Nanobody edits against a conserved cytosolic protein from Lactobacillaceae

The binder covered a mostly helical surface of the target, a conserved cytosolic protein from Lactobacillaceae. Exposed methionines and tyrosines formed a hydrophobic patch there, bordered by acidic residues and lysines. All structures and outcomes below were computed, and none was measured.

Target sequence: MNNYSYPIFPDWSKEELMDMMALYNAVESAYEDANGVNAEKVVKLYNRFREINPAKMEQKQIDRDFQNISDYSIYKTFQAATKAKTKNIRM

Starting nanobody: QVQLQESGGGLVQPGGSLRLSCAASGRISNEYVMSWFRQAPGKEREFVATAGGFSRMLFYADSVQGRFTVSRDNAKNTVYLQMNSLKPEDTAVYYCAIIQYTVDGERITYWGQGTQVTVSS

Predicted complex (target, then binder):
Amino acid sequence: MNNYSYPIFPDWSKEELMDMMALYNAVESAYEDANGVNAEKVVKLYNRFREINPAKMEQKQIDRDFQNISDYSIYKTFQAATKAKTKNIRM
Amino acid sequence: QVQLQESGGGLVQPGGSLRLSCAASGRISNEYVMSWFRQAPGKEREFVATAGGFSRMLFYADSVQGRFTVSRDNAKNTVYLQMNSLKPEDTAVYYCAIIQYTVDGERITYWGQGTQVTVSS
Repeated sequence: MNNYSYPIFPDWSKEELMDMMALYNAVESAYEDANGVNAEKVVKLYNRFREINPAKMEQKQIDRDFQNISDYSIYKTFQAATKAKTKNIRM
Repeated sequence: QVQLQESGGGLVQPGGSLRLSCAASGRISNEYVMSWFRQAPGKEREFVATAGGFSRMLFYADSVQGRFTVSRDNAKNTVYLQMNSLKPEDTAVYYCAIIQYTVDGERITYWGQGTQVTVSS
């Protein structure tokens, strides 16, 4: 079983951590679930991610670190969600 | 309503092992994350480990990295925490949580009742 050290910052409150974990899980679902993930939920979670981490450099670092570990892209999943023609998106 | 039932806690000597389980029942209509938190006496509840819906997304607090392993059986809606190399500072009530996010942007968190883990000689 692989242990991954995903980007979890000690500055995050418990609530912010929960919201970040929800985003990471939604991105995983976009890549792994045959039914995809709800596009509107992805957009809302991404917007929350930007609220939690308002510095763009930090946002890019988190996306880069997450992608290096998982091969999933948070940003590309968000882009797909904003362009969605259907309720769900798949990556 | 979602109900969470933890089990597997107990008294163990330093260096020992325990395996916690948490089964979810009830109506769970969206994708969700299953997490372990813990709370020692006089301290705030802290994050321990999380399993995403496809068990590829496993997260650990630095204090437990390499000693604890989280896993998930989606057929049973059950999350497990294998705790190895236990230390006295791991003594706490361990809580299972389900975390989900609605399409309306609302976070919903369900907590279990907790199971006591005590690491002492």

Numbering ran sequentially along each chain, without an antibody scheme. Edits were always in the binder, and each mutant was compared with the parent, the best design up to that point.

On this prediction, Met57Leu/Gly105Ala would make binding stronger. In CDR2, Leu57 kept the methionine's contacts with target Tyr6, Tyr24, Glu28, Phe66 and Tyr72, and added a backbone hydrogen bond to Glu28. In CDR3, Ala105 rested against target Lys44, which glycine had only grazed. A less flexible side chain in the aromatic pocket or the extra methyl could have helped. Both edits were carried forward.

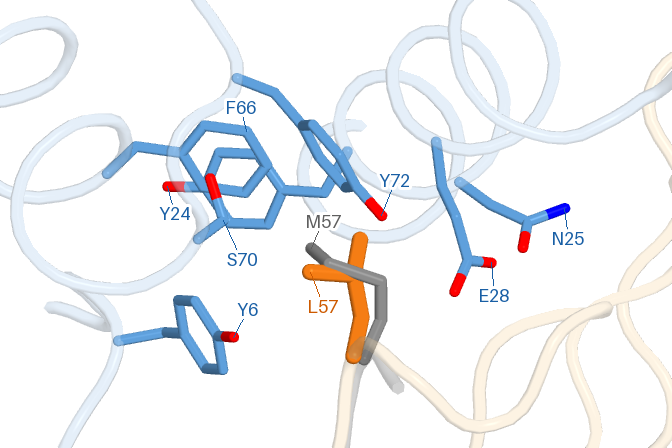
Met57Leu near target Tyr6, Tyr24, Phe66 and Tyr72, with the old side chain gray, the new one orange and target residues blue. Each close-up shows one of several predicted models, with close polar atoms joined by dashes; the text goes by what most predictions agree on, which may be fewer bonds.

For Glu31His/Phe54Lys/Ser55His/Phe59Arg, our model estimated greatly diminished binding. No reliable pose emerged, so the new contacts were unknown. In the parent, binder Glu31 had paired with target Lys41, Phe54 had lain over target Glu28, Glu32 and Asp33, and Phe59 had met target Tyr6, Ile8 and Tyr24. Removing a salt bridge and two aromatic rings together was probably too much.

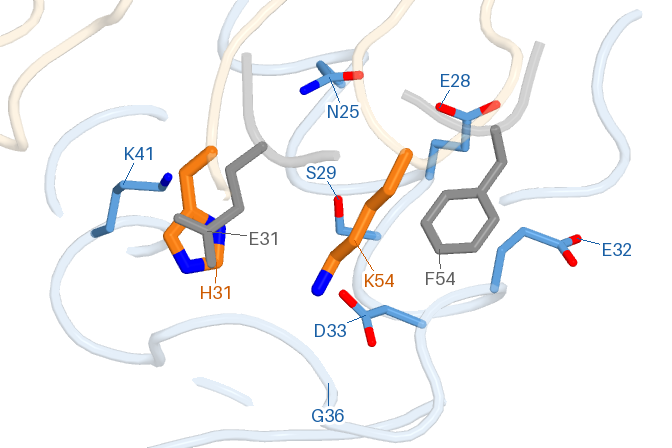
Glu31His and Phe54Lys laid onto the parent's pose, near target Glu28, Glu32, Asp33 and Lys41.

In the Arg56Leu/Leu58Thr/Phe59Leu/Asp104Arg mutant, predicted recognition of the target was far poorer, again without a trustworthy pose. Leucine could not replace binder Arg56's salt bridge to target Glu32, and Arg104 may have been repelled by nearby target Lys44. Neither effect could be separated from the changes at 58 and 59.

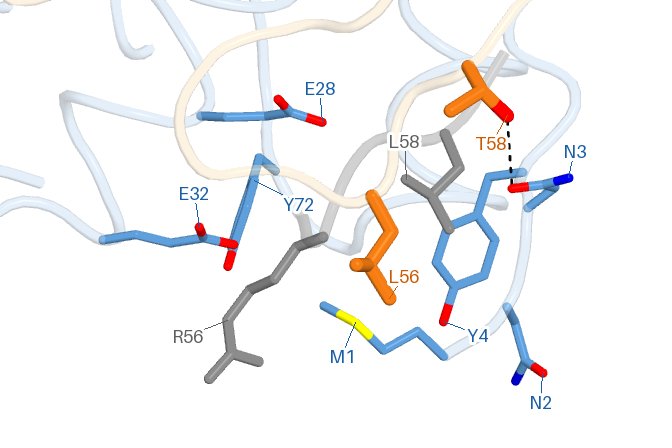
Arg56Leu and Leu58Thr near target Tyr4, Glu28, Glu32 and Tyr72.

Val33Leu/Thr102Ser gave a large gain in predicted affinity. In CDR1, Val33 had reached only target Asn25, whereas the longer leucine also covered Met21 and Ala22. Binder Ser102, like the threonine, merely brushed target Lys41. Elsewhere, binder Phe59 gained contact with target Met21 and binder Asn30 bonded to target Asp33, although CDR2 lost backbone bonds to target Glu28. Better hydrophobic filling seemed the likeliest cause, and this mutant became the parent.

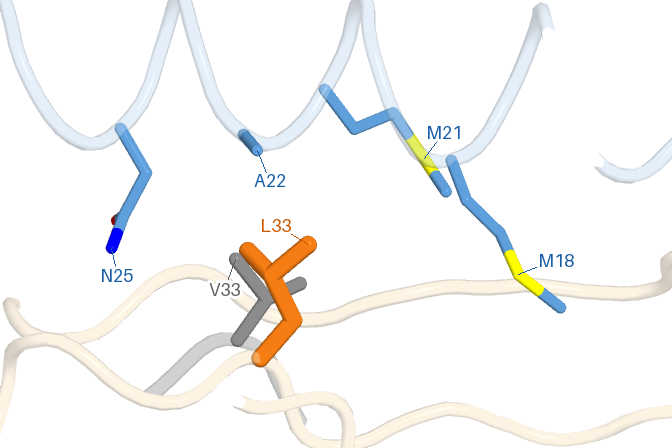
Val33Leu near target Met18, Met21, Ala22 and Asn25.

Put simply, Gly52Ala/Gly53Arg/Phe54Tyr/Ile99Phe was expected to make the binder stick less tightly. Binder Ala52 met target Asn25, the Arg53 backbone reached target Glu28, Tyr54 bonded to target Asp33, and Phe99 extended from target Met18 to Met21. However, binder Asn30 and Glu31 lost their backbone bonds to target Asn25, suggesting that the bulkier CDR2 had displaced CDR1.

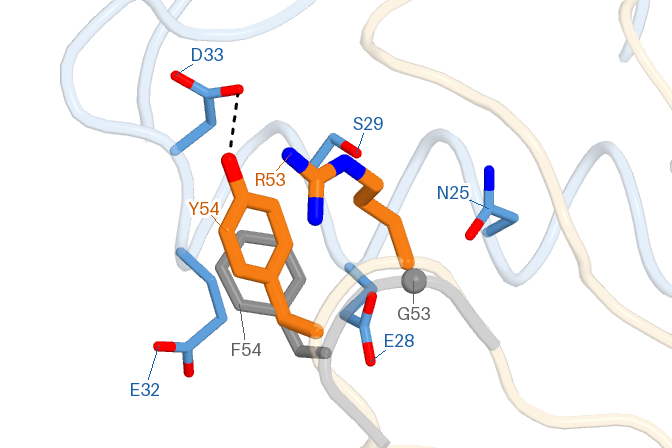
Phe54Tyr and Gly53Arg near target Asn25, Glu28 and Asp33.

Tyr32Leu/Leu58Ile would, on this prediction, make binding much weaker. Both binder positions stayed peripheral, 32 near target Asn25 and 58 shifting from target Tyr6 toward Asn3 and Tyr4. Binder Phe54 slipped off target Glu28, and Leu57 off target Phe66. The edited residues may have been supporting the loops, since their own contacts explained little.

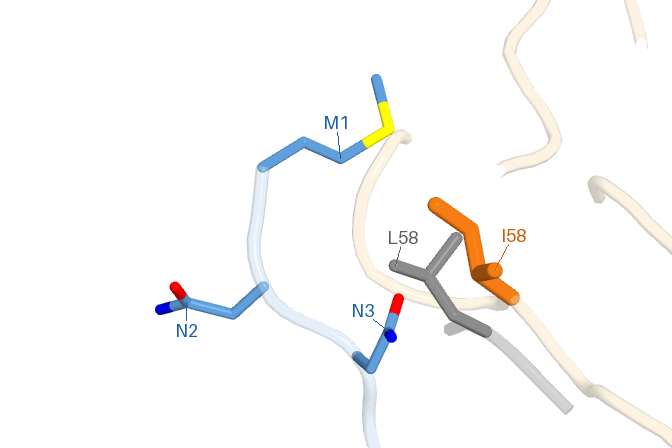
Leu58Ile near target Met1, Asn2 and Asn3.

With Tyr32Leu/Phe54Ile, our model estimated diminished binding. Binder Leu32 had no stable contact, and Ile54 only skimmed the target stretch from Ser29 to Asp33 that phenylalanine had covered. Binder Leu57 again left target Phe66. A flat ring probably covered this helix end better than a short, branched side chain.

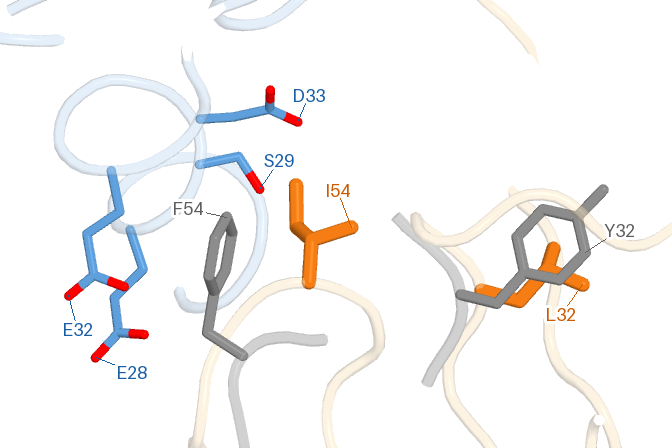
Phe54Ile and Tyr32Leu, with target Glu28, Ser29, Glu32 and Asp33.

In the Gly52Asn/Phe54Met/Leu58Val/Thr109Leu mutant, modelled recognition fell far below the parent's. Binder Asn52 bonded to target Asn25, Val58 met target Asn3 and Leu109 met target Met18. But Met54 retained only target Asp33, and the bonds from binder Asn30 and Glu31 to target Asn25 disappeared. The new contacts apparently did not compensate.

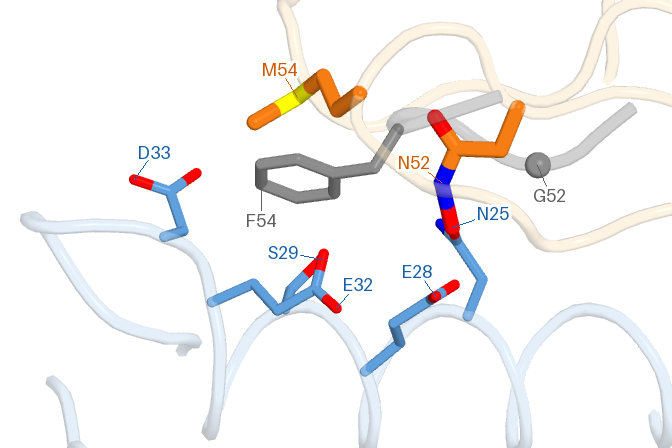
Phe54Met and Gly52Asn near target Asn25, Glu28, Glu32 and Asp33.

Gly53Ser/Leu58Val/Val103Ile/Arg107Tyr brought a large loss of predicted affinity. Binder Tyr107 kept target Met18 but gave up the arginine's contact with Glu15 and salt bridge to Asp19, a plausible cost beside these acids. Ser53 added a bond to target Asn25 while CDR1 lost its backbone bonds there. Binder Ile103 reached target Glu40, and Val58 remained marginal.

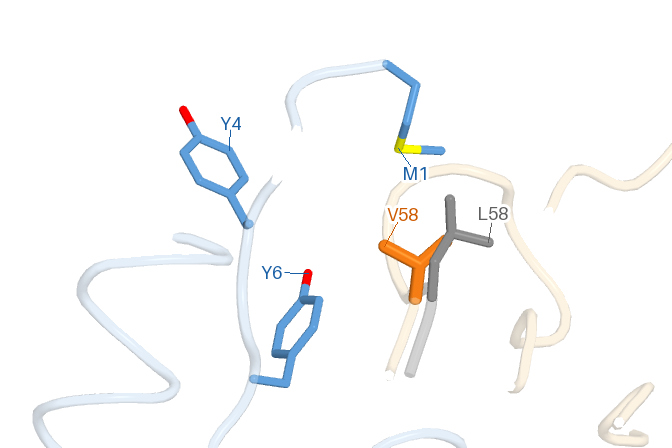
Leu58Val near target Met1, Tyr4 and Tyr6.

In plain terms, Ile28Thr/Asn30Gly/Leu33Ile/Ser102Asp was predicted to loosen the binder's hold greatly. Binder Gly30 lost the asparagine's bonds to target Asn25 and Asp33, and binder Glu31 came close to the like charge of target Asp33. Ile33 kept the leucine's partners, while Thr28 and Asp102 made little or no contact. The cause of so large a drop was unclear.

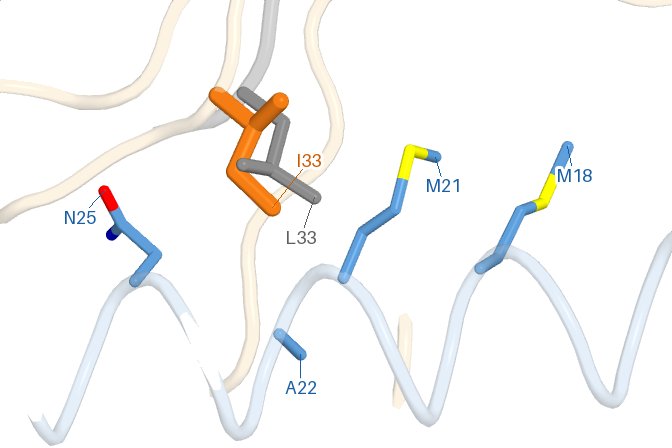
Leu33Ile near target Met21, Ala22 and Asn25.

On this prediction, Tyr32Asp/Leu33Ile/Leu58Ala/Asp104Ser would weaken binding. Binder Ser104 shed both a salt bridge to target Lys44 and an unfavorable approach to Glu40. Asp32 and Ala58 stayed marginal. Ile33 again kept its partners, but binder Phe59 left target Met21 and Asn30 lost its bonds, perhaps because CDR1 sat differently.

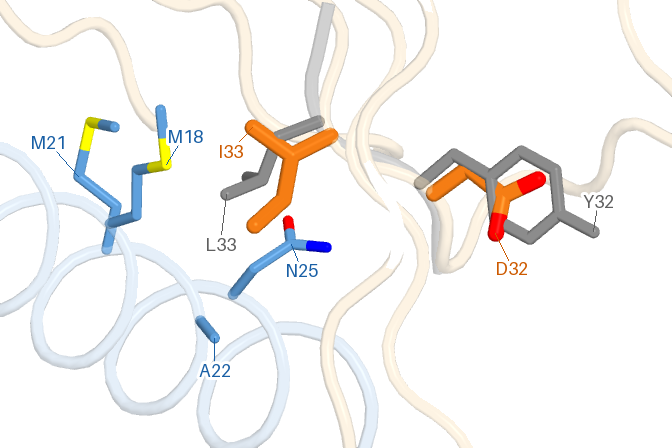
Leu33Ile and Tyr32Asp, with target Met21, Ala22 and Asn25.

For Ser55Gly/Val103Asp/Asp104Ser/Thr109Val, our model estimated boosted binding. Binder Val103 had simply leaned on target Asn38. Aspartate added a hydrogen bond to it, a backbone bond to target Lys41 and a salt bridge to target Lys87. With Ser104 again giving up the pairing with target Lys44, the loop's negative charge had moved away from target Glu40 to a seemingly better site. Binder Val109 and Tyr101 settled onto target Met18, while position 55 made no lasting contact. All four edits entered the parent, with their separate shares unknown.

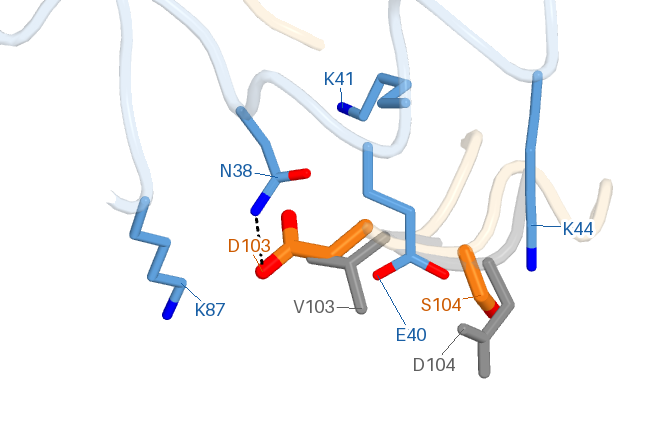
Val103Asp and Asp104Ser near target Asn38, Glu40, Lys41, Lys44 and Lys87.

In the Gln100Arg/Val109Ile mutant, predicted recognition about equalled the parent's. Binder position 100 stayed off the target. Ile109 touched target Met18 as valine had, while binder Phe37 and Tyr101 lost their packing there, so the extra bulk seemed to offer no net benefit. The parent was retained.

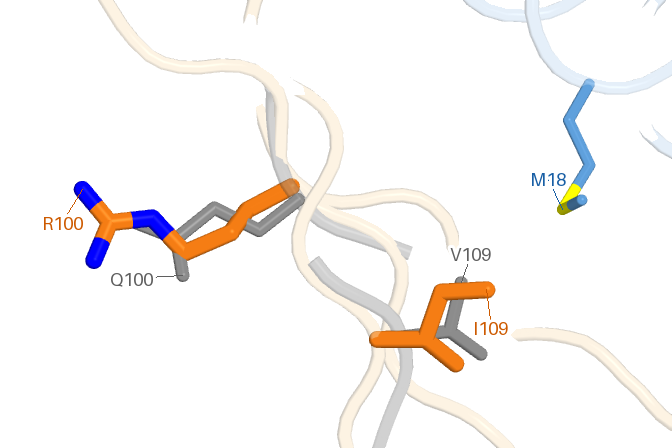
Val109Ile and Gln100Arg, with target Met18.

Gly52Pro/Leu58Phe/Phe59Leu/Ala105Ile produced a large predicted loss of affinity. Binder Leu59 no longer reached target Ile8, and Pro52 may have distorted CDR2, where Gly53, Phe54 and Leu57 lost contacts with target Asn25, Glu28 and Tyr24, respectively. Binder Phe58 met target Asn3 and Ile105 added target Lys41, apparently too little in return.

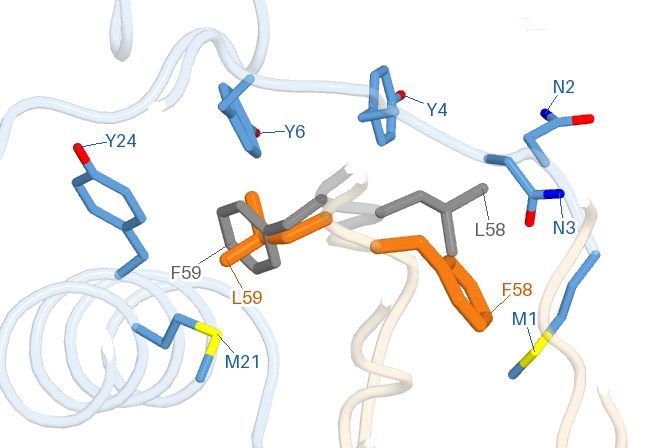
Phe59Leu and Leu58Phe near target Asn3, Tyr6, Met21 and Tyr24.

Put simply, Leu33Tyr/Phe54Tyr was expected to make the binder stick less tightly. Both tyrosines kept the old partners and added hydrogen bonds, Tyr33 to the backbone of target Met18 and Tyr54 to target Asp33. Yet binder Ile99 and Tyr101 lost their packing against target Met18, suggesting that the ring at 33 crowded its neighbors.

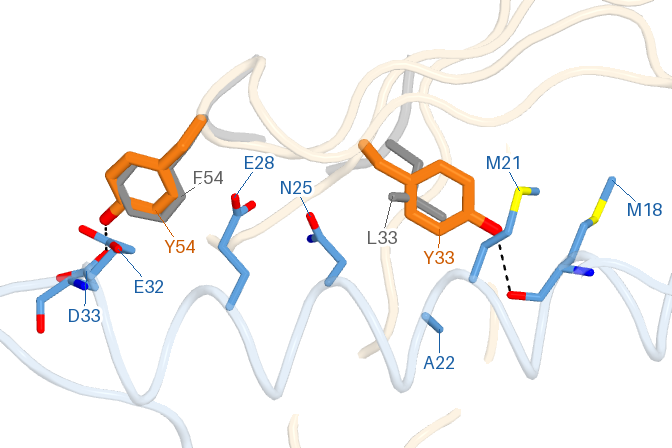
Phe54Tyr and Leu33Tyr near target Met18, Met21, Glu28 and Asp33.

Gln100Arg/Ile108Thr would, on this prediction, leave binding about the same. Neither CDR3 position held a contact with the target before or after, which probably explained the tolerance. Neither edit was kept.

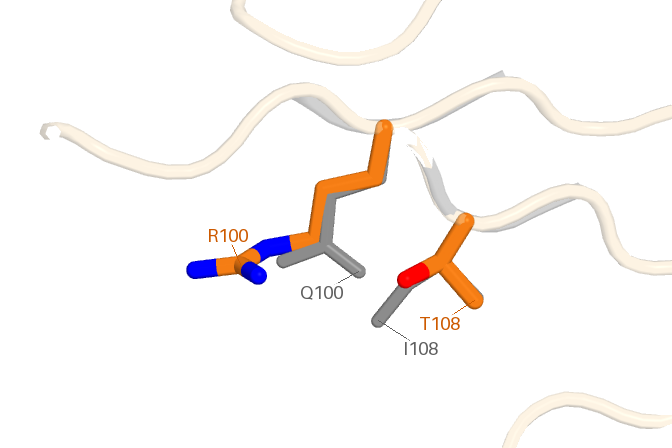
Gln100Arg and Ile108Thr, with no target residue close enough to draw.

With Asn30Gly/Gln100Arg, our model estimated essentially unchanged binding, and the parent stayed. Binder Arg100 remained out of contact. Gly30 again lost the bonds to target Asn25 and Asp33, and binder Glu31 again neared target Asp33. Asn30's bonds therefore seemed dispensable, and were unlikely to explain the earlier losses on their own.

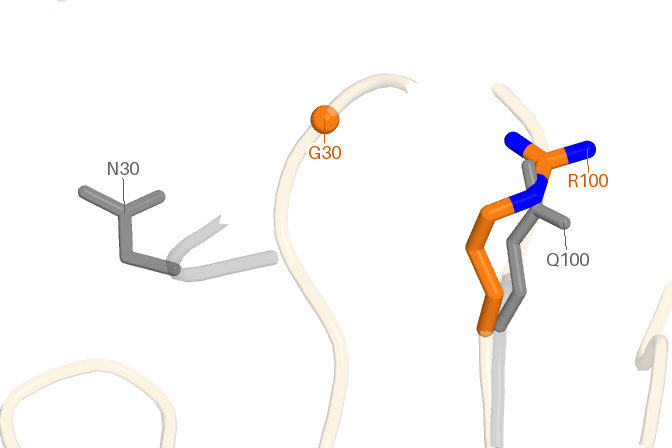
Asn30Gly and Gln100Arg, with the parent laid onto the new pose and no target residue close enough to draw.

The best design carried Val33Leu/Ser55Gly/Met57Leu/Thr102Ser/Val103Asp/Asp104Ser/Gly105Ala/Thr109Val. It was predicted to bind far better than the start, with a confidently modelled interface.

Final nanobody: QVQLQESGGGLVQPGGSLRLSCAASGRISNEYLMSWFRQAPGKEREFVATAGGFGRLLFYADSVQGRFTVSRDNAKNTVYLQMNSLKPEDTAVYYCAIIQYSDSAERIVYWGQGTQVTVSS

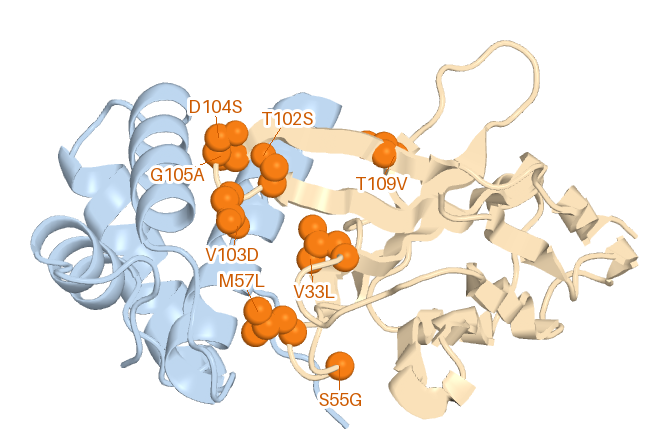
The whole final complex, with the target pale blue, the binder pale orange and side chains that differ from the start as orange spheres.

Overall, the predictions favored close hydrophobic cover of target Met18 and Met21, provided by binder Leu33, Ile99, Tyr101 and Val109 alongside the unedited framework residues Phe37 and Phe47. They favored binder Leu57 and Phe59 against target Tyr6 and Tyr24, Phe54 over target Glu28 to Asp33, and a small alanine at 105 against target Lys44. Around the rim, the preferred design matched charges, pairing binder Glu31, Arg56, Asp103 and Arg107 with target Lys41, Glu32, Lys87 and Asp19, respectively.

The predictions argued against enlarging binder Gly52 or Gly53, replacing Phe54 or Phe59, putting isoleucine or tyrosine at 33, or altering the lightly contacting Tyr32 and Leu58, although each such edit came with others. Binder positions 30, 100 and 108 tolerated the changes tried when little else was altered. Extra hydrogen bonds were generally not favored when they came at the expense of existing packing.